# Editing a minibinder against a CHRD domain-containing protein

Target, a CHRD domain-containing protein from Oxalobacteraceae: MTGCGMMEKVGLGGSKPTTTTLSGANEVPAVTTKASGKSTITVADDRTVSGSVIIDDMVATAAHIHRGASGQNGPVMIPLSKTSDKVFSVPANTRLTDAQYADYKAGNLYVNVHSTAHPAGEIRVQLKP

Starting binder, 86 residues: SNSMAETLRFIRRNMKKFIKEIANQEYSEETFIQPGENFLRVLRKKAGLKPVPKKRLRRILKRYYKKYLKERKKYLKEQKKKKQQQ

The two are predicted to dock like this:
Amino acid sequence: MTGCGMMEKVGLGGSKPTTTTLSGANEVPAVTTKASGKSTITVADDRTVSGSVIIDDMVATAAHIHRGASGQNGPVMIPLSKTSDKVFSVPANTRLTDAQYADYKAGNLYVNVHSTAHPAGEIRVQLKP
Amino acid sequence: SNSMAETLRFIRRNMKKFIKEIANQEYSEETFIQPGENFLRVLRKKAGLKPVPKKRLRRILKRYYKKYLKERKKYLKEQKKKKQQQ
């Protein structure tokens, strides 16, 4: 019996790894760009920070985690390390202070990637608690 | 020597633009220097220009950090005016 192979995937309860997308639309002010990125940055319950940003279609000069709500700009908190041509990673042994963790839980941390064309930042996404 | 002067003019031009463009964000001197170095390094290599000595570049960047603080104050004053007009 030939069955239909197109089964809809059922969403599972519980946590799954989250990849978030960086875009120019999230910068303040918004940046029109074809550049994009994906973030796997994770903040654990013990406040450790890990993960990376992978970029495409830009000439990156730096990547940082900043403090700032959606729609706002704020200071650099954690500079990321460039670990390959297209990858910026959270440095080993990175842990948030209590105040920084509270900002994370409130949705007030973001990651962005700076470029020669956009020194203030070209693509951005808020870290999801 | 001639190519050093060319690189210094390139640095000054690009740093004037850089500090205006990043004025919407808060930096300390410590967190300003590395992005400034990276910005100039990428642009300098694309332009085929020779580097300046690292100590000299850092002194230049420290001077531009002081200029950045002036641009930051100007930006914040402009934002305060916009908020009052809303």

The site combines target strands, carrying T61, A62, H64 and H114, with loops carrying V28, N73, V76, T116, P119 and A120. The starting binder meets it with helix 1, helix 2 and the loop between them. All structures and binding effects here are computed predictions rather than laboratory measurements.

## Design 1

The edit is L to Y at binder position 43, and predicted affinity falls. L43, in helix 2, rests against target T116, whereas the variant cannot be placed reliably. A large, rigid ring may fit poorly in the space leucine fills. The starting binder remains the running best.

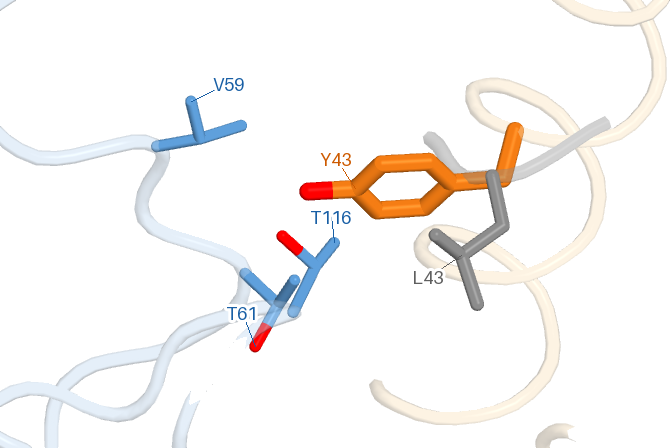
L to Y at position 43, overlaid on the earlier pose near target V59, T61 and T116, with the old side chain gray, the new one orange and target residues blue. Only one of the repeated predictions is pictured each time, with dashes for its possible hydrogen bonds; the text goes by what most predictions agree on, which may be fewer bonds.

## Design 2

Changing F to Y at position 39 is predicted to be advantageous. Both rings lie against target T116 and P119 from helix 2. Tyrosine preserves the aromatic surface and adds a hydroxyl, which may suit a partly polar setting, although no new contact explains the gain. Y39 is carried forward.

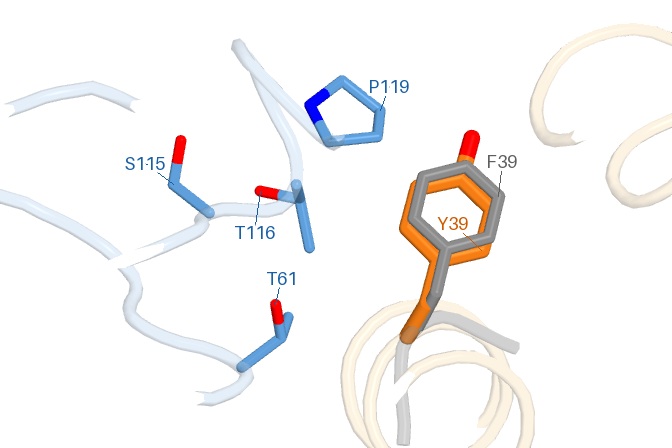
F to Y at position 39, with target T61, S115, T116 and P119.

## Design 3

Two edits come together, I to E at position 22 and P to Q at position 35, and predicted affinity falls sharply. I22, in helix 1, covers target P119 and A120, while P35, in helix 2, grazes A62 and H64. The variant's placement is uncertain. Charge against a nonpolar patch is a plausible cause, but the effects cannot be separated. Both edits are dropped.

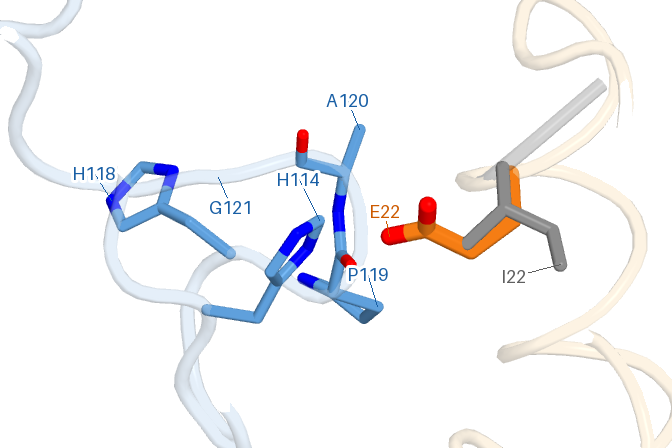
I to E at position 22, overlaid on the earlier pose near target H114, P119 and A120.

## Design 4

With Y to R at position 39, the binder is far less likely to bind, by the model. Y39 lies against target T116 and P119, and with arginine no dependable arrangement emerges. Since phenylalanine and tyrosine both fit, this spot probably needs a ring more than a flexible, charged chain. Y39 stays.

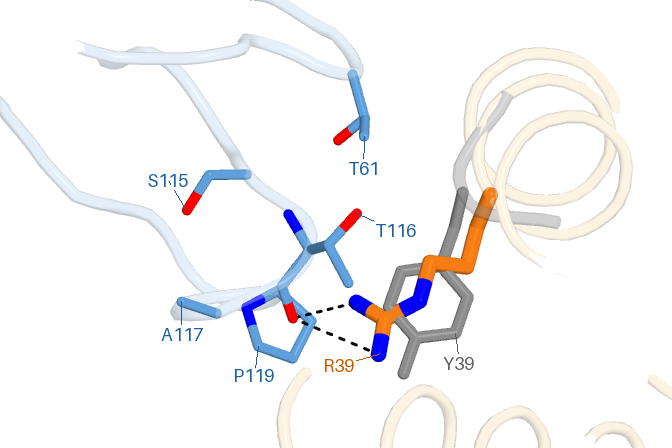
Y to R at position 39, with target T61, T116 and P119.

## Design 5

Pairing T to I at position 31 with P to R at position 35 is predicted to be severely damaging. In helix 2, T31 touches target V76 and P35 skims A62 and H64. The model cannot position the variant with confidence. Arginine might crowd the target's strands, or isoleucine might fit badly beside V76. Neither edit is tested alone, and neither is kept.

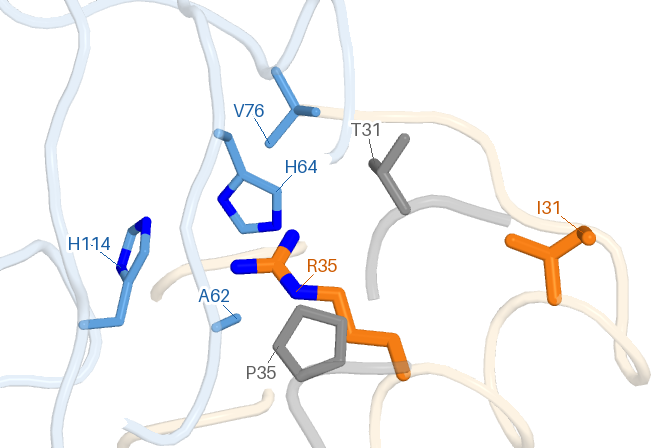
T to I at position 31 and P to R at position 35, with target A62, H64, V76 and H114.

## Design 6

The edit E to Y at position 21 lowers predicted affinity greatly. E21, in helix 1, leans on target P119, and the variant's docking is unclear. Aromatic rings often stack well on proline, but this position may suit a slimmer or charged side chain. Design 2 is still the running best.

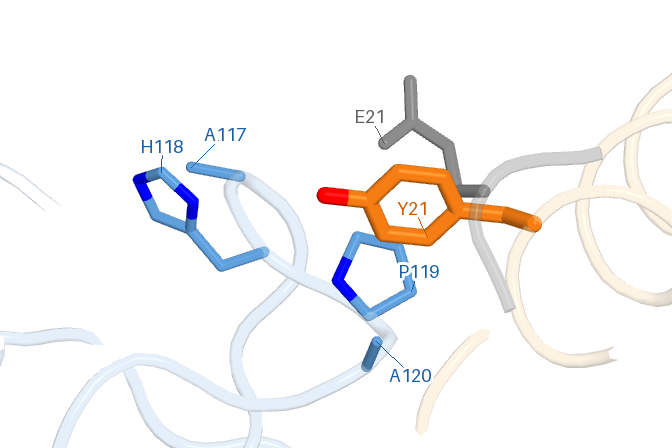
E to Y at position 21, with target H118, P119 and A120.

## Design 7

Predicted affinity rises with Q to E at position 34. Q34, in helix 2, only brushes target P79, whereas E34 forms a hydrogen bond to target H64, and binder P35 also settles against that histidine. A carboxylate readily accepts a hydrogen bond from a histidine ring, which likely explains the gain. This becomes the running best.

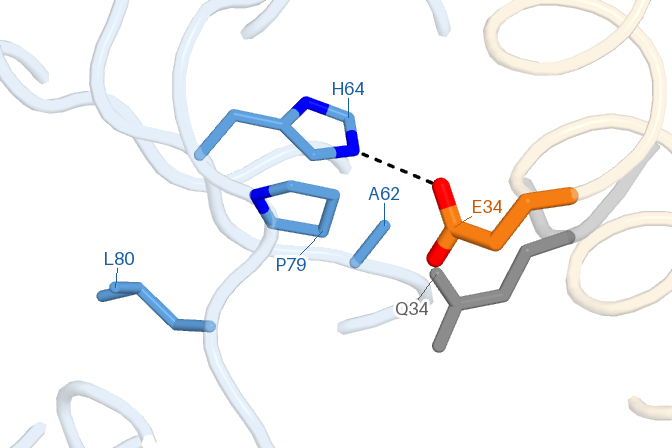
Q to E at position 34, with target A62, H64 and P79.

## Design 8

Combining F to M at position 18 with I to G at position 22 makes binding much less likely, by the model. Both original helix 1 residues press against target P119, and I22 also reaches A120. No reliable complex is found for the variant. It loses a ring and an entire side chain, and glycine can also loosen a helix, so either edit could be responsible. Both are discarded.

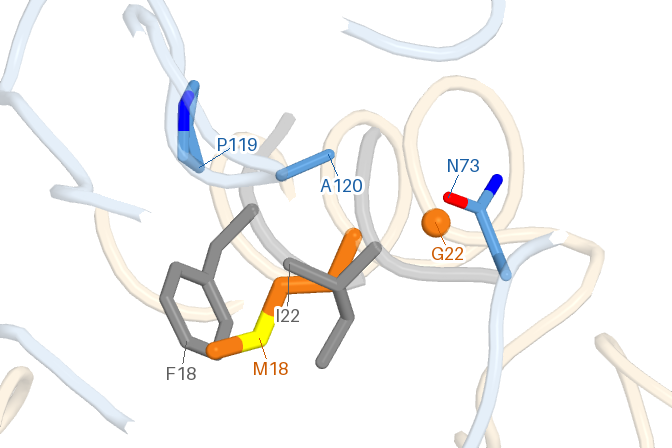
F to M at position 18 and I to G at position 22, overlaid on the earlier pose near target N73, P119 and A120.

## Design 9

Here F to M at position 18 accompanies E to Q at position 34, and predicted affinity falls steeply. The edits replace a ring against target P119 and the hydrogen bond partner of H64, leaving the binder's position unresolved. Restoring Q34 makes this sequence design 2 with only M18 added. Because design 2 has a defined interface, the comparison suggests that methionine is a poor substitute for the F18 ring. Neither edit is retained.

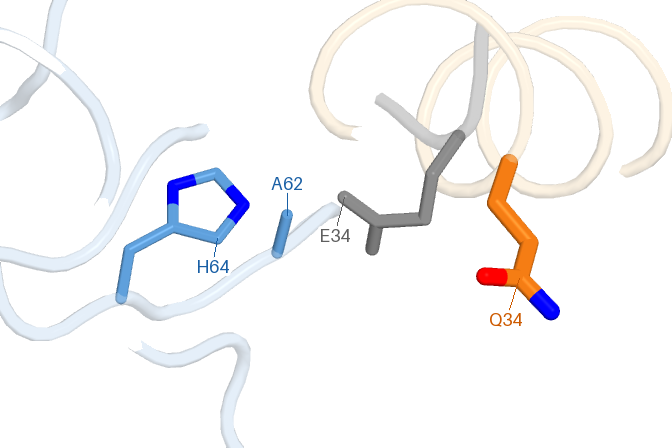
E to Q at position 34, overlaid on the earlier pose near target A62 and H64.

## Design 10

The edit E to Y at position 21 returns, now alongside E34, and is again predicted to be highly damaging. This time Y21 does lie against target P119, as E21 does, and binder Q25 gains contact with A120. These contacts do not explain the loss, but two different backgrounds now favor glutamate. E21 stays.

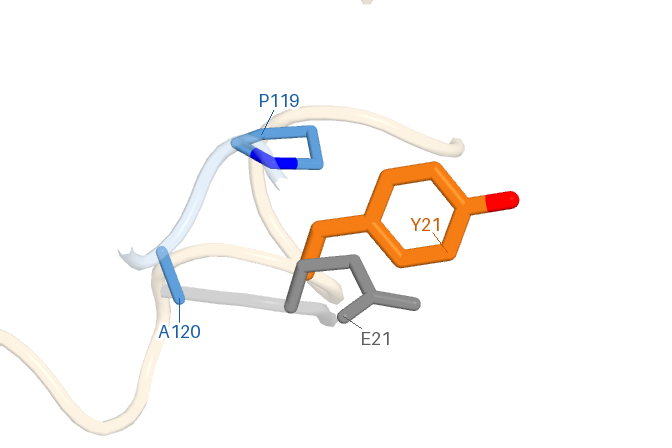
E to Y at position 21, with target P119 and A120.

## Design 11

Replacing I with K at position 22 brings a large fall in predicted affinity. Isoleucine covers target P119 and A120, while the lysine variant has no trustworthy placement. This single edit shows that position 22 matters in its own right. The designs with glutamate and glycine agree, suggesting a need for nonpolar bulk. Design 7 remains the running best.

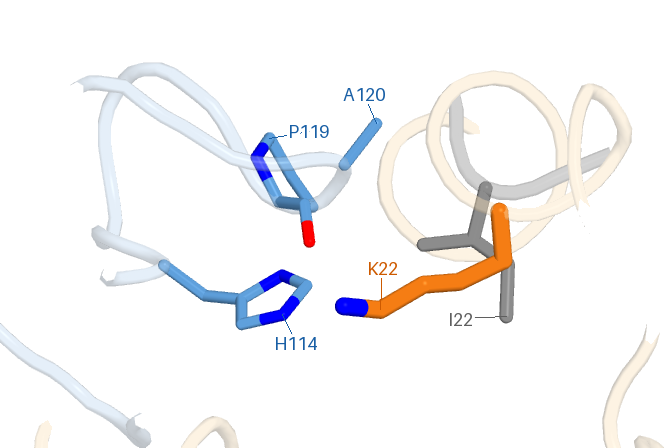
I to K at position 22, overlaid on the earlier pose near target H114, P119 and A120.

## Design 12

Together, T to N at position 31 and R to M at position 44 make the binder more likely to bind, by the model. N31 touches target V76 just as T31 does, and position 44, also in helix 2, has no lasting target contact before or after. The contacts leave the gain unexplained, and neither edit can be credited alone. Both are carried forward.

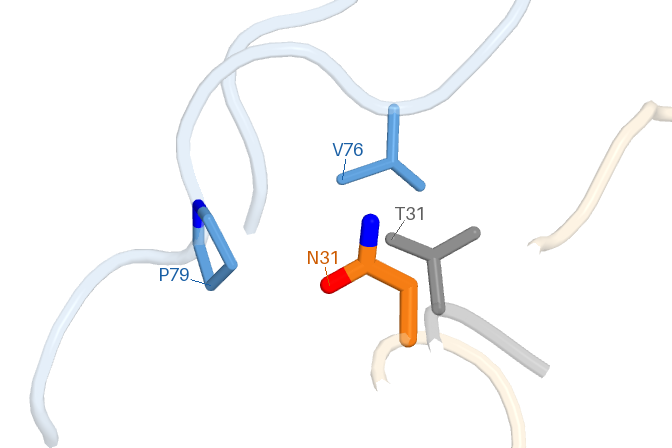
T to N at position 31, with target V76 and P79.

## Design 13

The edit P to L at position 35 raises predicted affinity. Proline sits against target H64, whereas leucine reaches H114. Its longer nonpolar side chain can cover a histidine ring, and removing proline may also steady helix 2. Glutamine and arginine remove proline too, but the partner edits in those designs obscure their effects. L35 joins the running best.

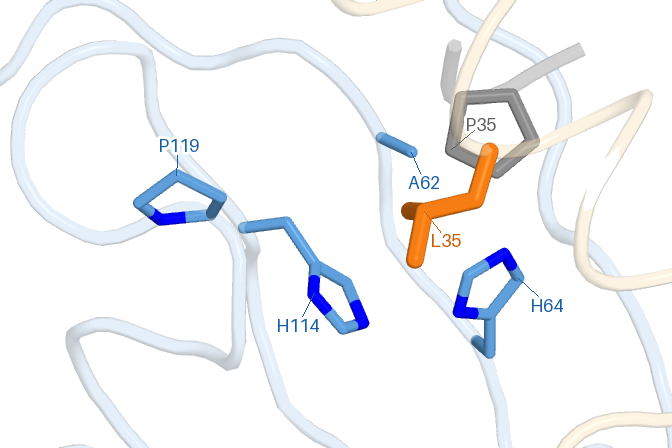
P to L at position 35, with target A62, H64, H114 and P119.

## Design 14

Changing Q to T at position 25 is predicted to be advantageous. In the connecting loop, Q25 touches target N73 and hydrogen bonds to the backbone of A120. T25 gives these up for glancing contact with H66, N73 and G74. Meanwhile, binder N24 regains a hydrogen bond to the backbone of target V28, present in the starting design. The shorter side chain may let the loop settle more favorably. T25 is kept.

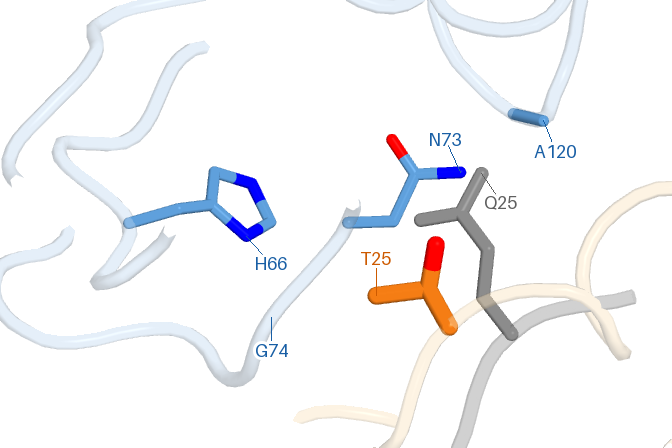
Q to T at position 25, with target H66, N73, G74 and A120.

## Design 15

With Y to M at position 27, predicted affinity falls. The loop residue Y27 lies against target V76, which methionine scarcely reaches. Binder E26 gains contact with P75, and binder N38 a hydrogen bond to the backbone of T61, but these apparently do not make up for the broad ring. Y27 stays.

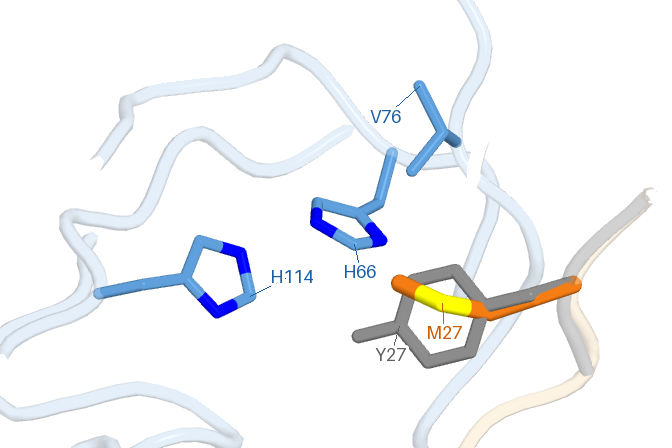
Y to M at position 27, with target H66, V76 and H114.

## Design 16

The edit L to I at position 43 is predicted to be tolerated, with affinity about unchanged. Both side chains rest against target T116. Taken with the tyrosine result, this suggests that a medium-sized aliphatic group fits, whichever way it branches. With no clear gain, L43 is retained.

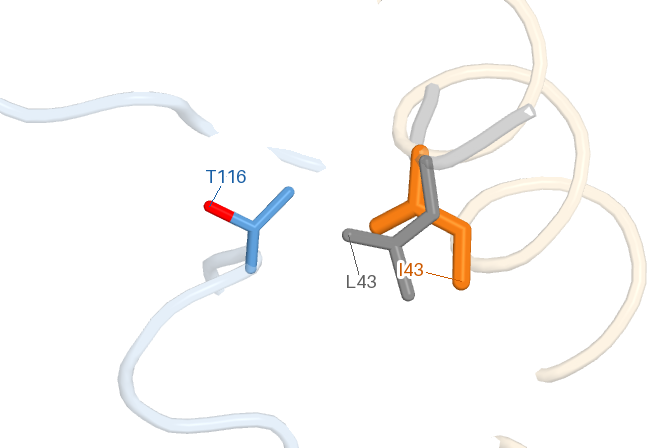
L to I at position 43, with target T116.

## What the target wants

The best binder overall is design 14: SNSMAETLRFIRRNMKKFIKEIANTEYSEENFIELGENYLRVLMKKAGLKPVPKKRLRRILKRYYKKYLKERKKYLKEQKKKKQQQ

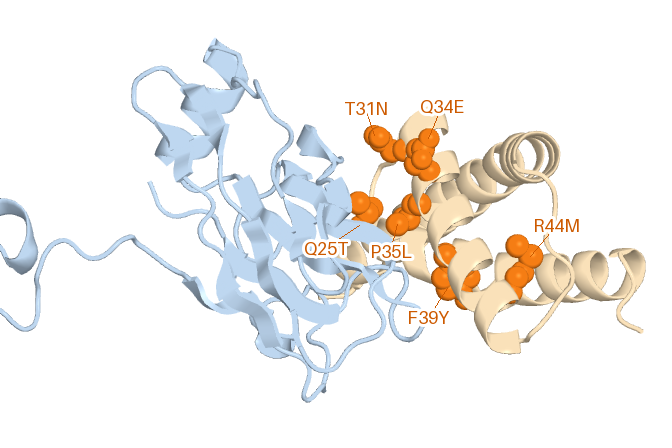
The whole final complex, with the target pale blue, the binder pale orange and side chains that differ from the start as orange spheres.

This binder carries T25, N31, E34, L35, Y39 and M44. It is predicted to bind far better than the start, with a confidently modelled interface.

The predictions favor close coverage of target P119 by binder F18, E21, I22 and Y39. They favor a ring at 18, glutamate over tyrosine at 21, nonpolar bulk at 22 and an aromatic residue, preferably tyrosine, at 39. Y39 also reaches target T116, alongside V42 and a medium aliphatic residue at 43. Binder N38 and V42 meet target T61, though neither is varied here.

Elsewhere, the predictions favor leucine at 35 against target H114, tyrosine at 27 against V76, and threonine at 25, next to the hydrogen bond from N24 to the target's V28 backbone. N31 also meets V76, but is supported only together with M44. Glutamate is favored at 34, although its hydrogen bond to H64 is not among the final interface's steady contacts.

By the model, the edits to avoid are positive charge at 22 or 39, tyrosine at 21 or 43, and methionine in place of the rings at 18 or 27. Glutamate and glycine at 22 also look unfavorable, though they appear only in paired edits.